# Recognition of a DUF2958 Domain by a Helical Minibinder

## The target and its site

The target is a DUF2958 domain-containing protein from Sphingomonas, and the sequence shown may be one domain of it. DUF marks a domain of unknown function.

Target sequence: MTLDLPTAILGALLENGEKTLAGIAHDPMPVVKLHCPDTGGIWLLAELDPRDPDRAFGLCDPLPGAPRVCTVSLAELGKFRGPLGLAIERDLLFQADRTLRAYGEGALAAGRIIA

The site combines strand residues (Lys33, His35, Cys36, Gly40, Ile42) with loops carrying Pro37, Asp38, Thr39, Pro64, Pro83, Leu84, Leu86, Glu89 and Asp91. Arg112 lies at one edge. It is a mixed surface: greasy patches with charged and polar groups between them.

The binder is a 94-residue helical minibinder.

Starting design: QFSREEREALRRYFSDPRNVRQAMRAILREFRRRLGSSSLARLRRLLQEFDKARNREELRRIAQEFFEVLQSDPNLSEETKARLARFFEIILDQ

This is the structural model for those sequences.
Amino acid sequence: MTLDLPTAILGALLENGEKTLAGIAHDPMPVVKLHCPDTGGIWLLAELDPRDPDRAFGLCDPLPGAPRVCTVSLAELGKFRGPLGLAIERDLLFQADRTLRAYGEGALAAGRIIA
Amino acid sequence: QFSREEREALRRYFSDPRNVRQAMRAILREFRRRLGSSSLARLRRLLQEFDKARNREELRRIAQEFFEVLQSDPNLSEETKARLARFFEIILDQ
Repeated sequence: MTLDLPTAILGALLENGEKTLAGIAHDPMPVVKLHCPDTGGIWLLAELDPRDPDRAFGLCDPLPGAPRVCTVSLAELGKFRGPLGLAIERDLLFQADRTLRAYGEGALAAGRIIA
Repeated sequence: QFSREEREALRRYFSDPRNVRQAMRAILREFRRRLGSSSLARLRRLLQEFDKARNREELRRIAQEFFEVLQSDPNLSEETKARLARFFEIILDQ
């Protein structure tokens, strides 16, 4: 019932978060896409906070229609359930083709995350 | 249960058959321990047929049959069946 992120994904998220903490300018791609099958919710995560690795930074829209750049708790995502009781799942086929910023600009224009 | 805006967003999301397939797989995964063995076998077969479907009409028919198997399963509660009915109303309104 918890969100299952592989060590490699957690490592990549932390690496991006270390750059942000250090004040290094960067424009990361989202590392992982999460979705909730019975809401259509999408989360594109790019960083974890190295000082609090439960906090993830990305682009999210938990019930389609209001995409936002946000910080979310991985623990809270692991507890989230849609109307049929379905959990958030990792999209195993996701490969980012642009930066998180670019996904965010597209989502703002479209009113939903397109990934 | 859904606001008008939420229903419209979900309808738009499920207009893509790939999202319908993901939902059907997740439903099967979530309910597999509650479903009778006959229902489970039929639902698995319908998912395979969904993957092979050639057009939208065929996809819709398979999703409709998937829903009907869930509704006829004696092990699911009436509350669960009502939630499934509301959910599939959105999916099938394509």

Its helices 1, 2 and 5 supply most of the contacts. All structures and binding effects described here are inferred by computation; none has been observed in an experiment.

## Helices 1 and 5 against the strand edge and loops

The first step makes one mutation in helix 1, Leu10Tyr. Compared with the working design, the variant is predicted to bind worse, so the starting design stays in place. Binder Leu10 packs against target Thr39. The model gives no reliable placement for Tyr10, but a larger, more polar ring may not suit the space that leucine fills.

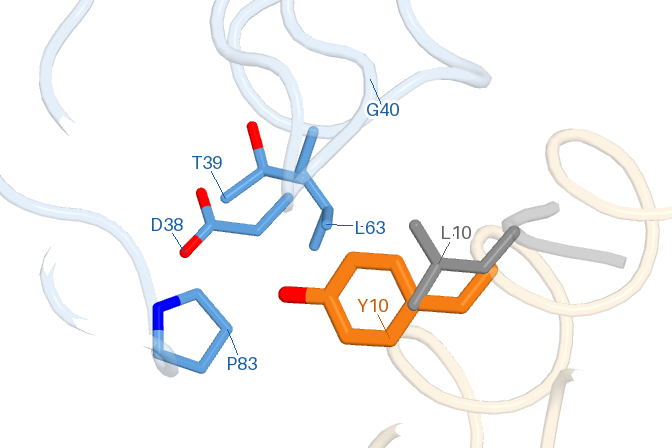
Leu10Tyr in close-up, with the old side chain gray, the new one orange and target residues Asp38, Thr39, Gly40, Leu63 and Pro83 blue. The close-ups each come from a single predicted structure, whose polar contacts are dashed; some don't hold up in repeat predictions, and the text doesn't count them.

The second step combines Leu10Gln, Arg12Gln, Ala26Leu and Phe87Trp. The predicted outcome is a large loss of binding to the target, and the working design is unchanged. Leu10 and Ala26 had packed on target Thr39 and Pro37, Phe87 on Asp38 and Leu84, while Arg12 sat near the like-charged Arg112. Replacing leucine with polar glutamine may cost greasy contact, but the four effects cannot be separated.

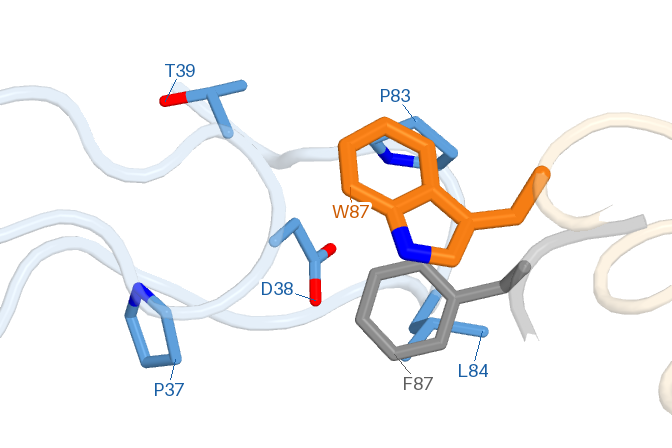
Phe87Trp in close-up, beside target residues Pro37, Asp38, Thr39, Pro83 and Leu84.

Next come Ala9Leu, Tyr13Phe, Arg83Asp and Phe87Glu together. The variant's grip on the target is expected to loosen greatly, and the design is set aside. Ala9 packed on target Pro64, Tyr13 on Gly40, and Phe87 on Asp38 and Leu84; Arg83 only grazed Pro83 and Leu84. One plausible contributor is Phe87Glu, which places a negative charge near the target's own Asp38.

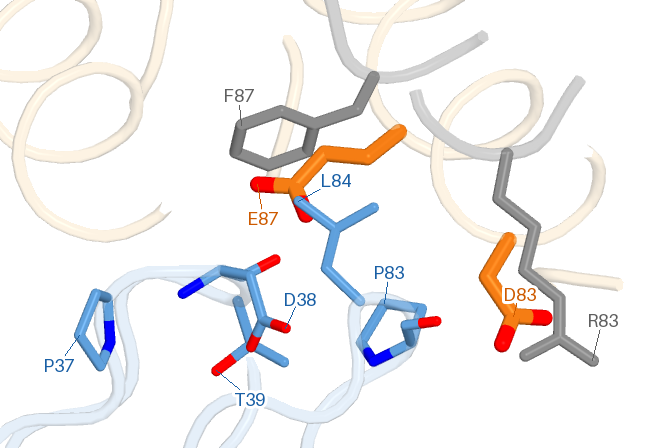
Phe87Glu and Arg83Asp in close-up, beside target residues Pro37, Asp38, Thr39, Pro83 and Leu84.

The fourth step carries Glu6Asp, Tyr13Glu, Gln22Leu and Phe31Ile. Set against the working design, its binding is predicted to be far worse, and it is not kept. Tyr13 had packed on target Gly40 and Gln22 on His35, whereas Glu6 and Phe31 made only marginal contact with Leu63 and Leu84. Exchanging an aromatic ring for a charged chain at position 13 may contribute, though the step does not isolate it.

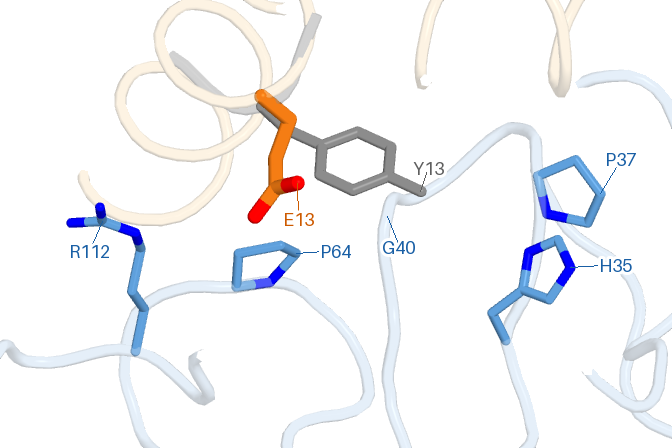
Tyr13Glu, laid onto the earlier design's pose, beside target residues His35, Pro37, Gly40, Pro64 and Arg112.

The fifth step tests Arg83Trp alone, in helix 5. The outcome is a large predicted loss of binding, so arginine remains. Arg83 has only slight contact with target Pro83 and Leu84, which does not by itself explain so big a drop. Tryptophan's bulk and its lack of charge may both count against it.

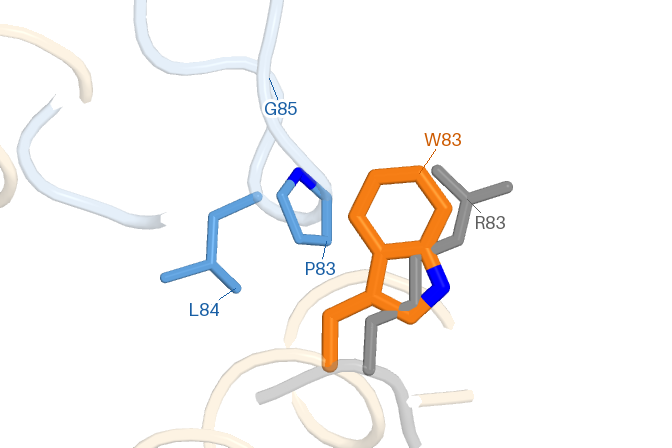
Arg83Trp in close-up, beside target residues Pro83, Leu84 and Gly85.

## Helices 1 and 2 around Pro64 and Pro37

The next step joins Ala9Leu, Tyr13Phe, Gln22Leu and Arg29Met. Its modelled grip on the target loosens greatly, leaving the working design as it was. Before the change, Arg29 formed a salt bridge with target Glu89, while Ala9, Tyr13 and Gln22 packed on Pro64, Gly40 and His35. Methionine cannot carry the charge needed for that salt bridge, a likely but unisolated part of the loss.

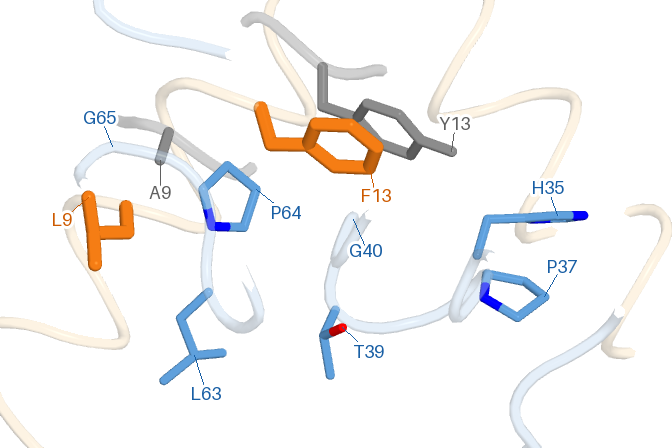
Tyr13Phe and Ala9Leu in close-up, beside target residues His35, Pro37, Thr39, Gly40, Leu63, Pro64 and Gly65.

The seventh step brings Leu10Met, Ala23Arg, Ala26Leu and Arg29Phe. Compared with the working design, it is predicted to bind far worse and is dropped. Arg29's salt bridge to target Glu89 is again at stake, since phenylalanine has no charge. Leu10 and Ala26 had packed on Thr39 and Pro37, and Ala23 lay at the fringe of Pro37. No single mutation can be blamed.

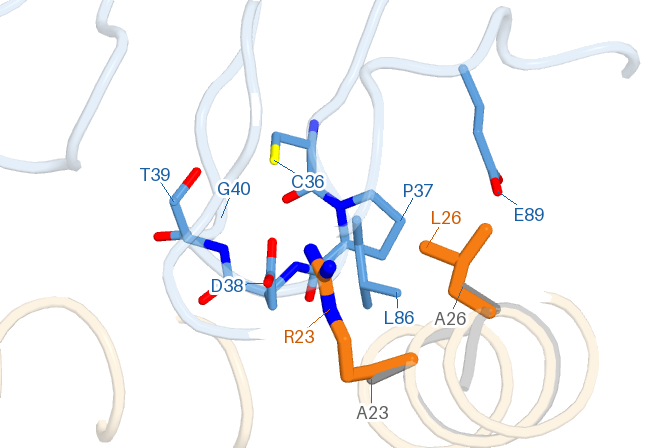
Ala23Arg and Ala26Leu, laid onto the earlier design's pose, beside target residues Cys36, Pro37, Asp38, Thr39, Gly40, Leu86 and Glu89.

Ala9Met is then tried by itself. The predicted outcome is a loss of binding, and Ala9 stays. This small helix 1 residue packs on target Pro64. Methionine is also nonpolar but much longer, so size is the likelier problem, although its contacts cannot be read with confidence.

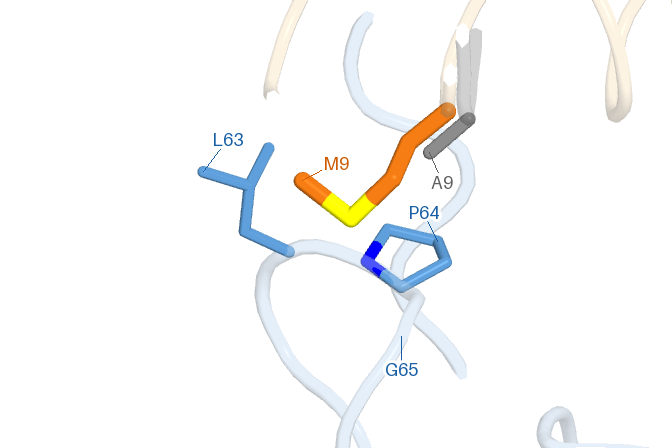
Ala9Met in close-up, beside target residues Leu63, Pro64 and Gly65.

## Helices 2 and 5 around Leu84 and Leu86

The ninth step is Leu84Phe, in the binder's helix 5. The variant's predicted grip neither tightens nor loosens, and the working design keeps its leucine. Binder residue 84 packs on the target's own Leu84 before and after, and binder Ile27 also gains contact with target Leu86. Both side chains are greasy, which may be why the exchange is tolerated.

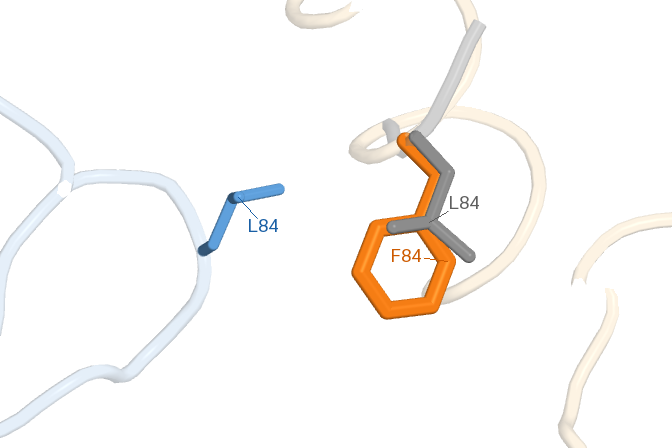
Leu84Phe in close-up, beside target residue Leu84.

Glu30Ile follows, alone, in helix 2. Measured against the working design, its binding is predicted to be far worse, so Glu30 is retained. Glu30 packs on target Leu86, and a greasy replacement might have seemed natural there. The loss suggests that position 30 benefits from a polar, charged chain, though the old contact alone does not prove it.

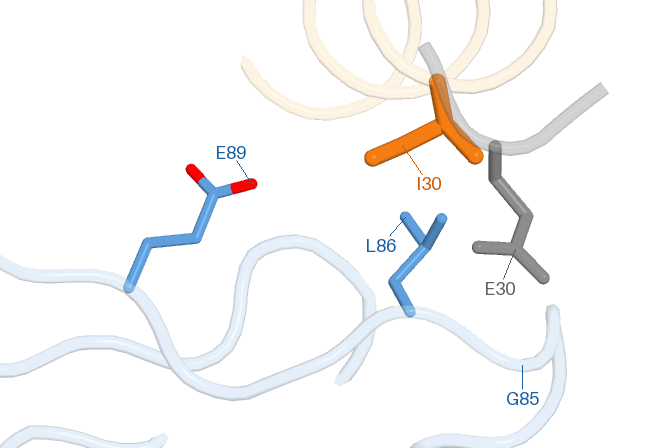
Glu30Ile in close-up, beside target residues Gly85, Leu86 and Glu89.

The next mutation is Phe87Leu, again alone. A large loss of binding is predicted, and Phe87 remains. Its ring packs on target Asp38 and Leu84. Leucine is greasy but smaller, so it may fill this space less well in the present design.

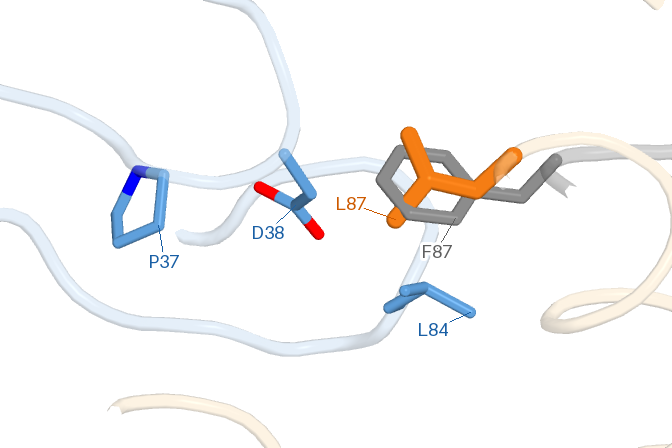
Phe87Leu in close-up, beside target residues Pro37, Asp38 and Leu84.

The twelfth step pairs Phe87Leu with Gln22Leu, Glu30Arg and Glu68Asp. Its predicted grip on the target is about unchanged, and the working design is not replaced. Leu22 still packs on target His35, and Leu87 on Asp38 and Leu84. Arg30 keeps contact with Leu86 and adds a hydrogen bond to the backbone of Gly85. Elsewhere, Tyr13 gains a hydrogen bond to His35, and Arg83 one to the backbone of Pro83 as well as packing on Leu84. Residue 68 has no steady target contact in either form. The added polar contacts may offset the cost of Phe87Leu seen alone, but which companion matters is unresolved.

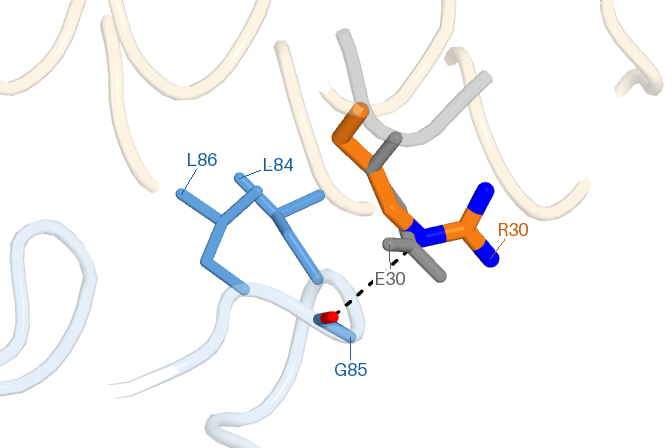
Glu30Arg in close-up, beside target residues Leu84, Gly85 and Leu86.

Ile27Pro comes next, in the middle of helix 2. It is predicted to bind far worse than the working design, and is discarded. Ile27 packs on target Leu84. Proline is smaller and tends to disrupt helices, so the damage may extend beyond this one contact.

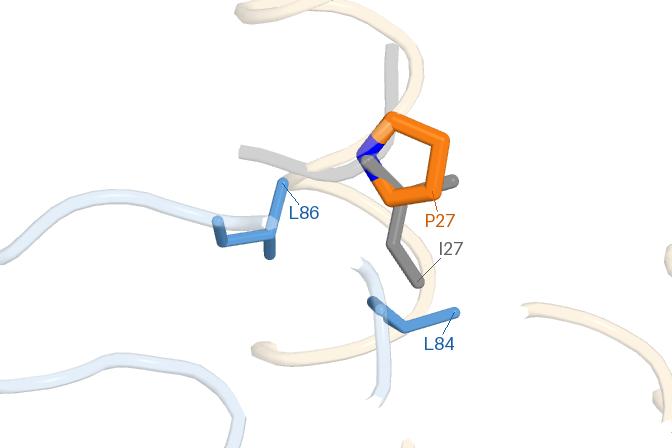
Ile27Pro in close-up, beside target residues Leu84 and Leu86.

## From Gly40 to Pro37 and Asp38

The fourteenth step is Tyr13Lys alone. A large loss of binding is the predicted outcome, and tyrosine stays. Tyr13 packs on target Gly40. Lysine gives up the aromatic ring and adds a positive charge, which probably suits this spot poorly.

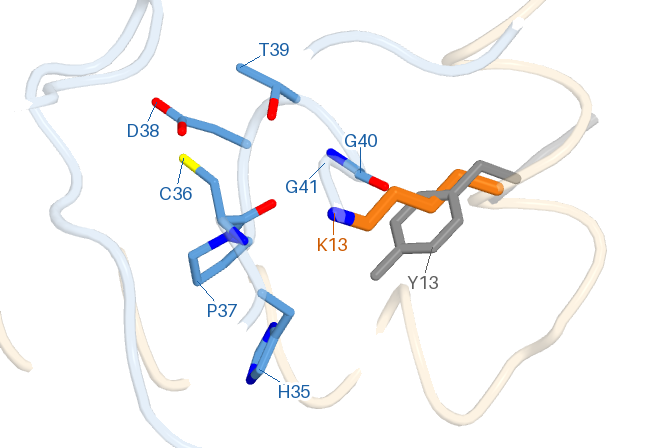
Tyr13Lys, laid onto the earlier design's pose, beside target residues His35, Cys36, Pro37, Asp38, Thr39, Gly40 and Gly41.

The next step combines Glu6Lys, Tyr13Arg, Arg29Glu and Glu30Leu. Its modelled grip loosens greatly, and the working design stands. Arg29Glu reverses the charge that had paired with target Glu89, so repulsion is a reasonable inference. Tyr13 and Glu30 had packed on Gly40 and Leu86, with Glu6 at the margin of Leu63, and the shares of the loss remain unknown.

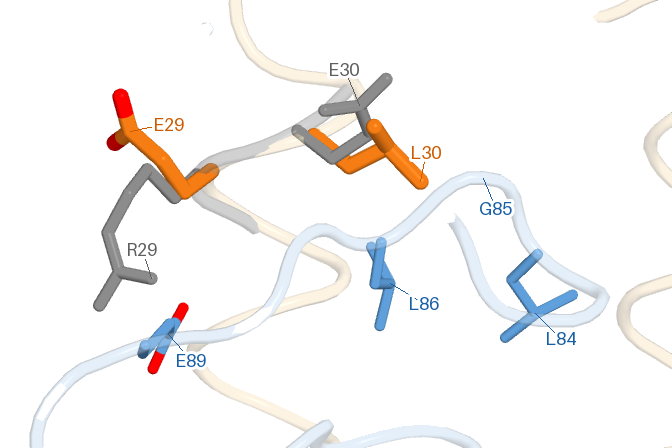
Glu30Leu and Arg29Glu, laid onto the earlier design's pose, beside target residues Leu84, Gly85, Leu86 and Glu89.

Ala23Leu is a single mutation in helix 2. Compared with the working design, it is predicted to bind far better, and it becomes the new working design. Ala23 only grazed target Pro37; Leu23 packs firmly on Pro37 and Asp38, while Phe87 gains contact with Pro83. The larger greasy side chain likely covers surface that alanine left open.

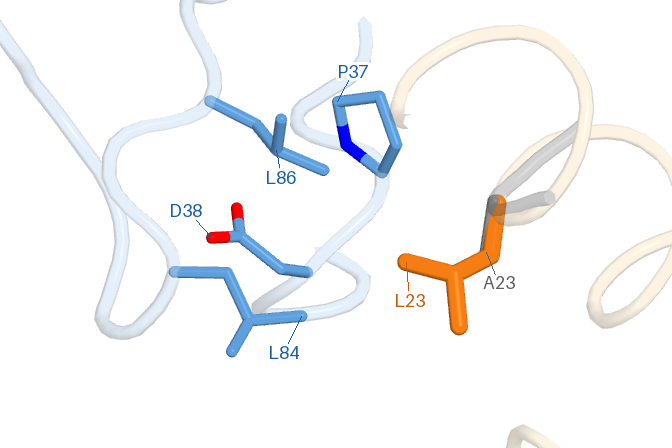
Ala23Leu in close-up, beside target residues Pro37, Asp38, Leu84 and Leu86.

Ala53Ser, in a loop, is tested on this improved design. The predicted outcome is no real change in binding, and Ala53 is kept. Neither side chain has a steady contact with the target, which fits the neutral result.

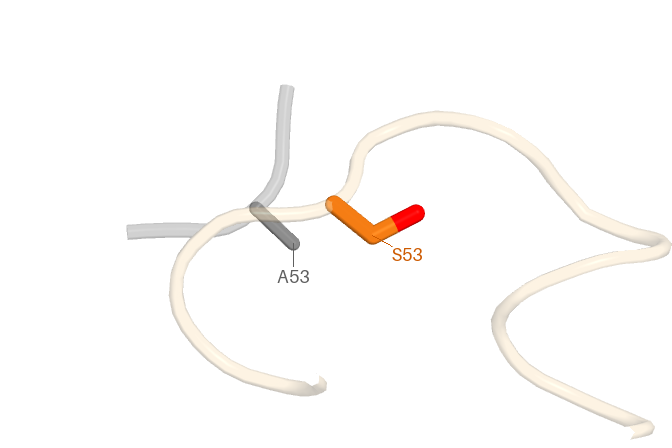
Ala53Ser in close-up, with no target residue near enough to be drawn.

The eighteenth step combines Phe2Tyr, Gln22Phe, Glu30Arg and Phe87Leu. The variant's grip is predicted to tighten, and it becomes the working design. Phe22 packs on target His35 and now Asp91, and Arg30 holds its contact with Leu86. Arg83 gains a hydrogen bond to the backbone of Pro83. There are costs: Tyr2 nearly loses Pro83, Leu87 keeps Asp38 but not Pro83 or Leu84, and Arg18 comes near the like-charged Lys33. The wider aromatic contact at position 22 may help, but the gain belongs to the set.

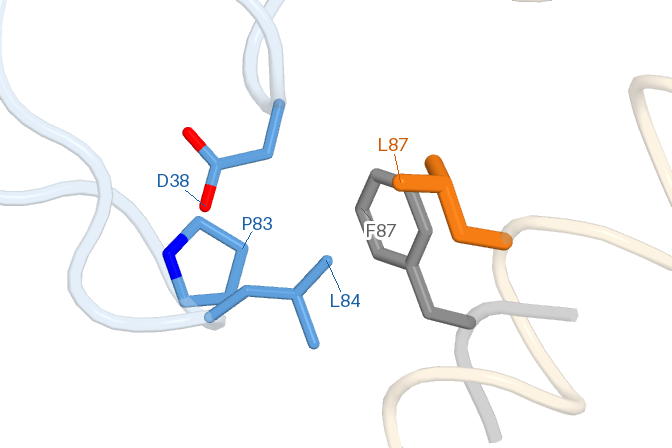
Phe87Leu in close-up, beside target residues Asp38, Pro83 and Leu84.

The next step, on this newer design, joins Ala9Arg, Tyr13His, Phe22Asn and Leu23Ile. Its binding is predicted to be far worse, and the working design is retained. His13 still packs on target Gly40 but loses Tyr13's hydrogen bond to His35 and its contact with Ile42. Asn22 keeps His35 but loses Asp91. Arg9 still packs on Pro64 and gains a hydrogen bond to its backbone; Ile23 holds Pro37 and Asp38 and adds Leu86, and Leu87 regains Leu84. The lost contacts at 13 and 22 may outweigh these gains.

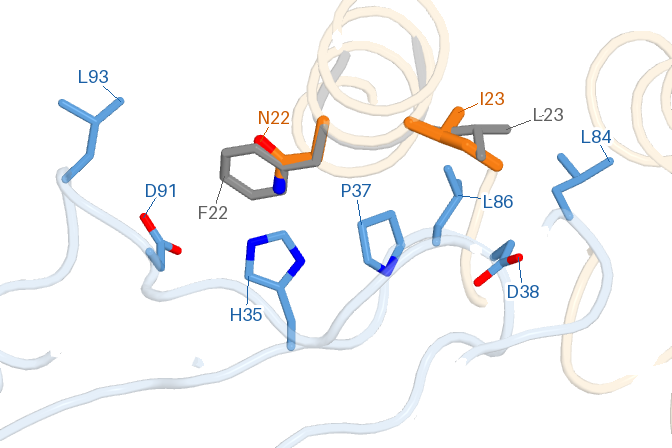
Leu23Ile and Phe22Asn in close-up, beside target residues His35, Pro37, Asp38, Leu84, Leu86, Asp91 and Leu93.

## The best design and what the target wants

The best design overall is the one from the eighteenth step. It differs from the start by Phe2Tyr, Gln22Phe, Ala23Leu, Glu30Arg and Phe87Leu, and is predicted to bind far better.

Final design: QYSREEREALRRYFSDPRNVRFLMRAILRRFRRRLGSSSLARLRRLLQEFDKARNREELRRIAQEFFEVLQSDPNLSEETKARLARLFEIILDQ

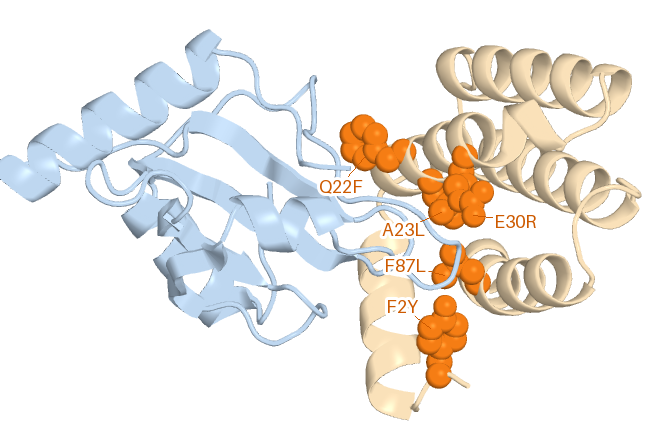
The whole final complex, with the target pale blue, the binder pale orange and the side chains that differ from the start shown as orange spheres.

The clearest lesson concerns position 23, facing target Pro37 and Asp38: the predictions favor leucine over alanine. Arginine and isoleucine there appear only in losing combinations, so neither is judged on its own.

In helix 1, the predictions favor a small residue at 9, beside Pro64, and leucine at 10, beside Thr39. Position 13 favors tyrosine near Gly40, His35 and Ile42. Lysine fails there alone, and the phenylalanine, glutamate, arginine and histidine variants all sit in losing sets.

In helix 2, Ile27 should stay greasy against Leu84, without proline. Arg29 is best kept opposite Glu89, although its replacements were never tested alone. Position 30, beside Leu86, disfavors isoleucine and accepts arginine in suitable company. Phenylalanine at 22 is promising near His35 and Asp91, but unproven by itself.

In helix 5, keep Arg83 near Pro83 and avoid tryptophan. Position 84 accepts leucine or phenylalanine against the target's Leu84. Position 87 depends on context: leucine is costly alone in the starting design, yet appears in the best one. That is a reminder to retest a rejected mutation when its surroundings change.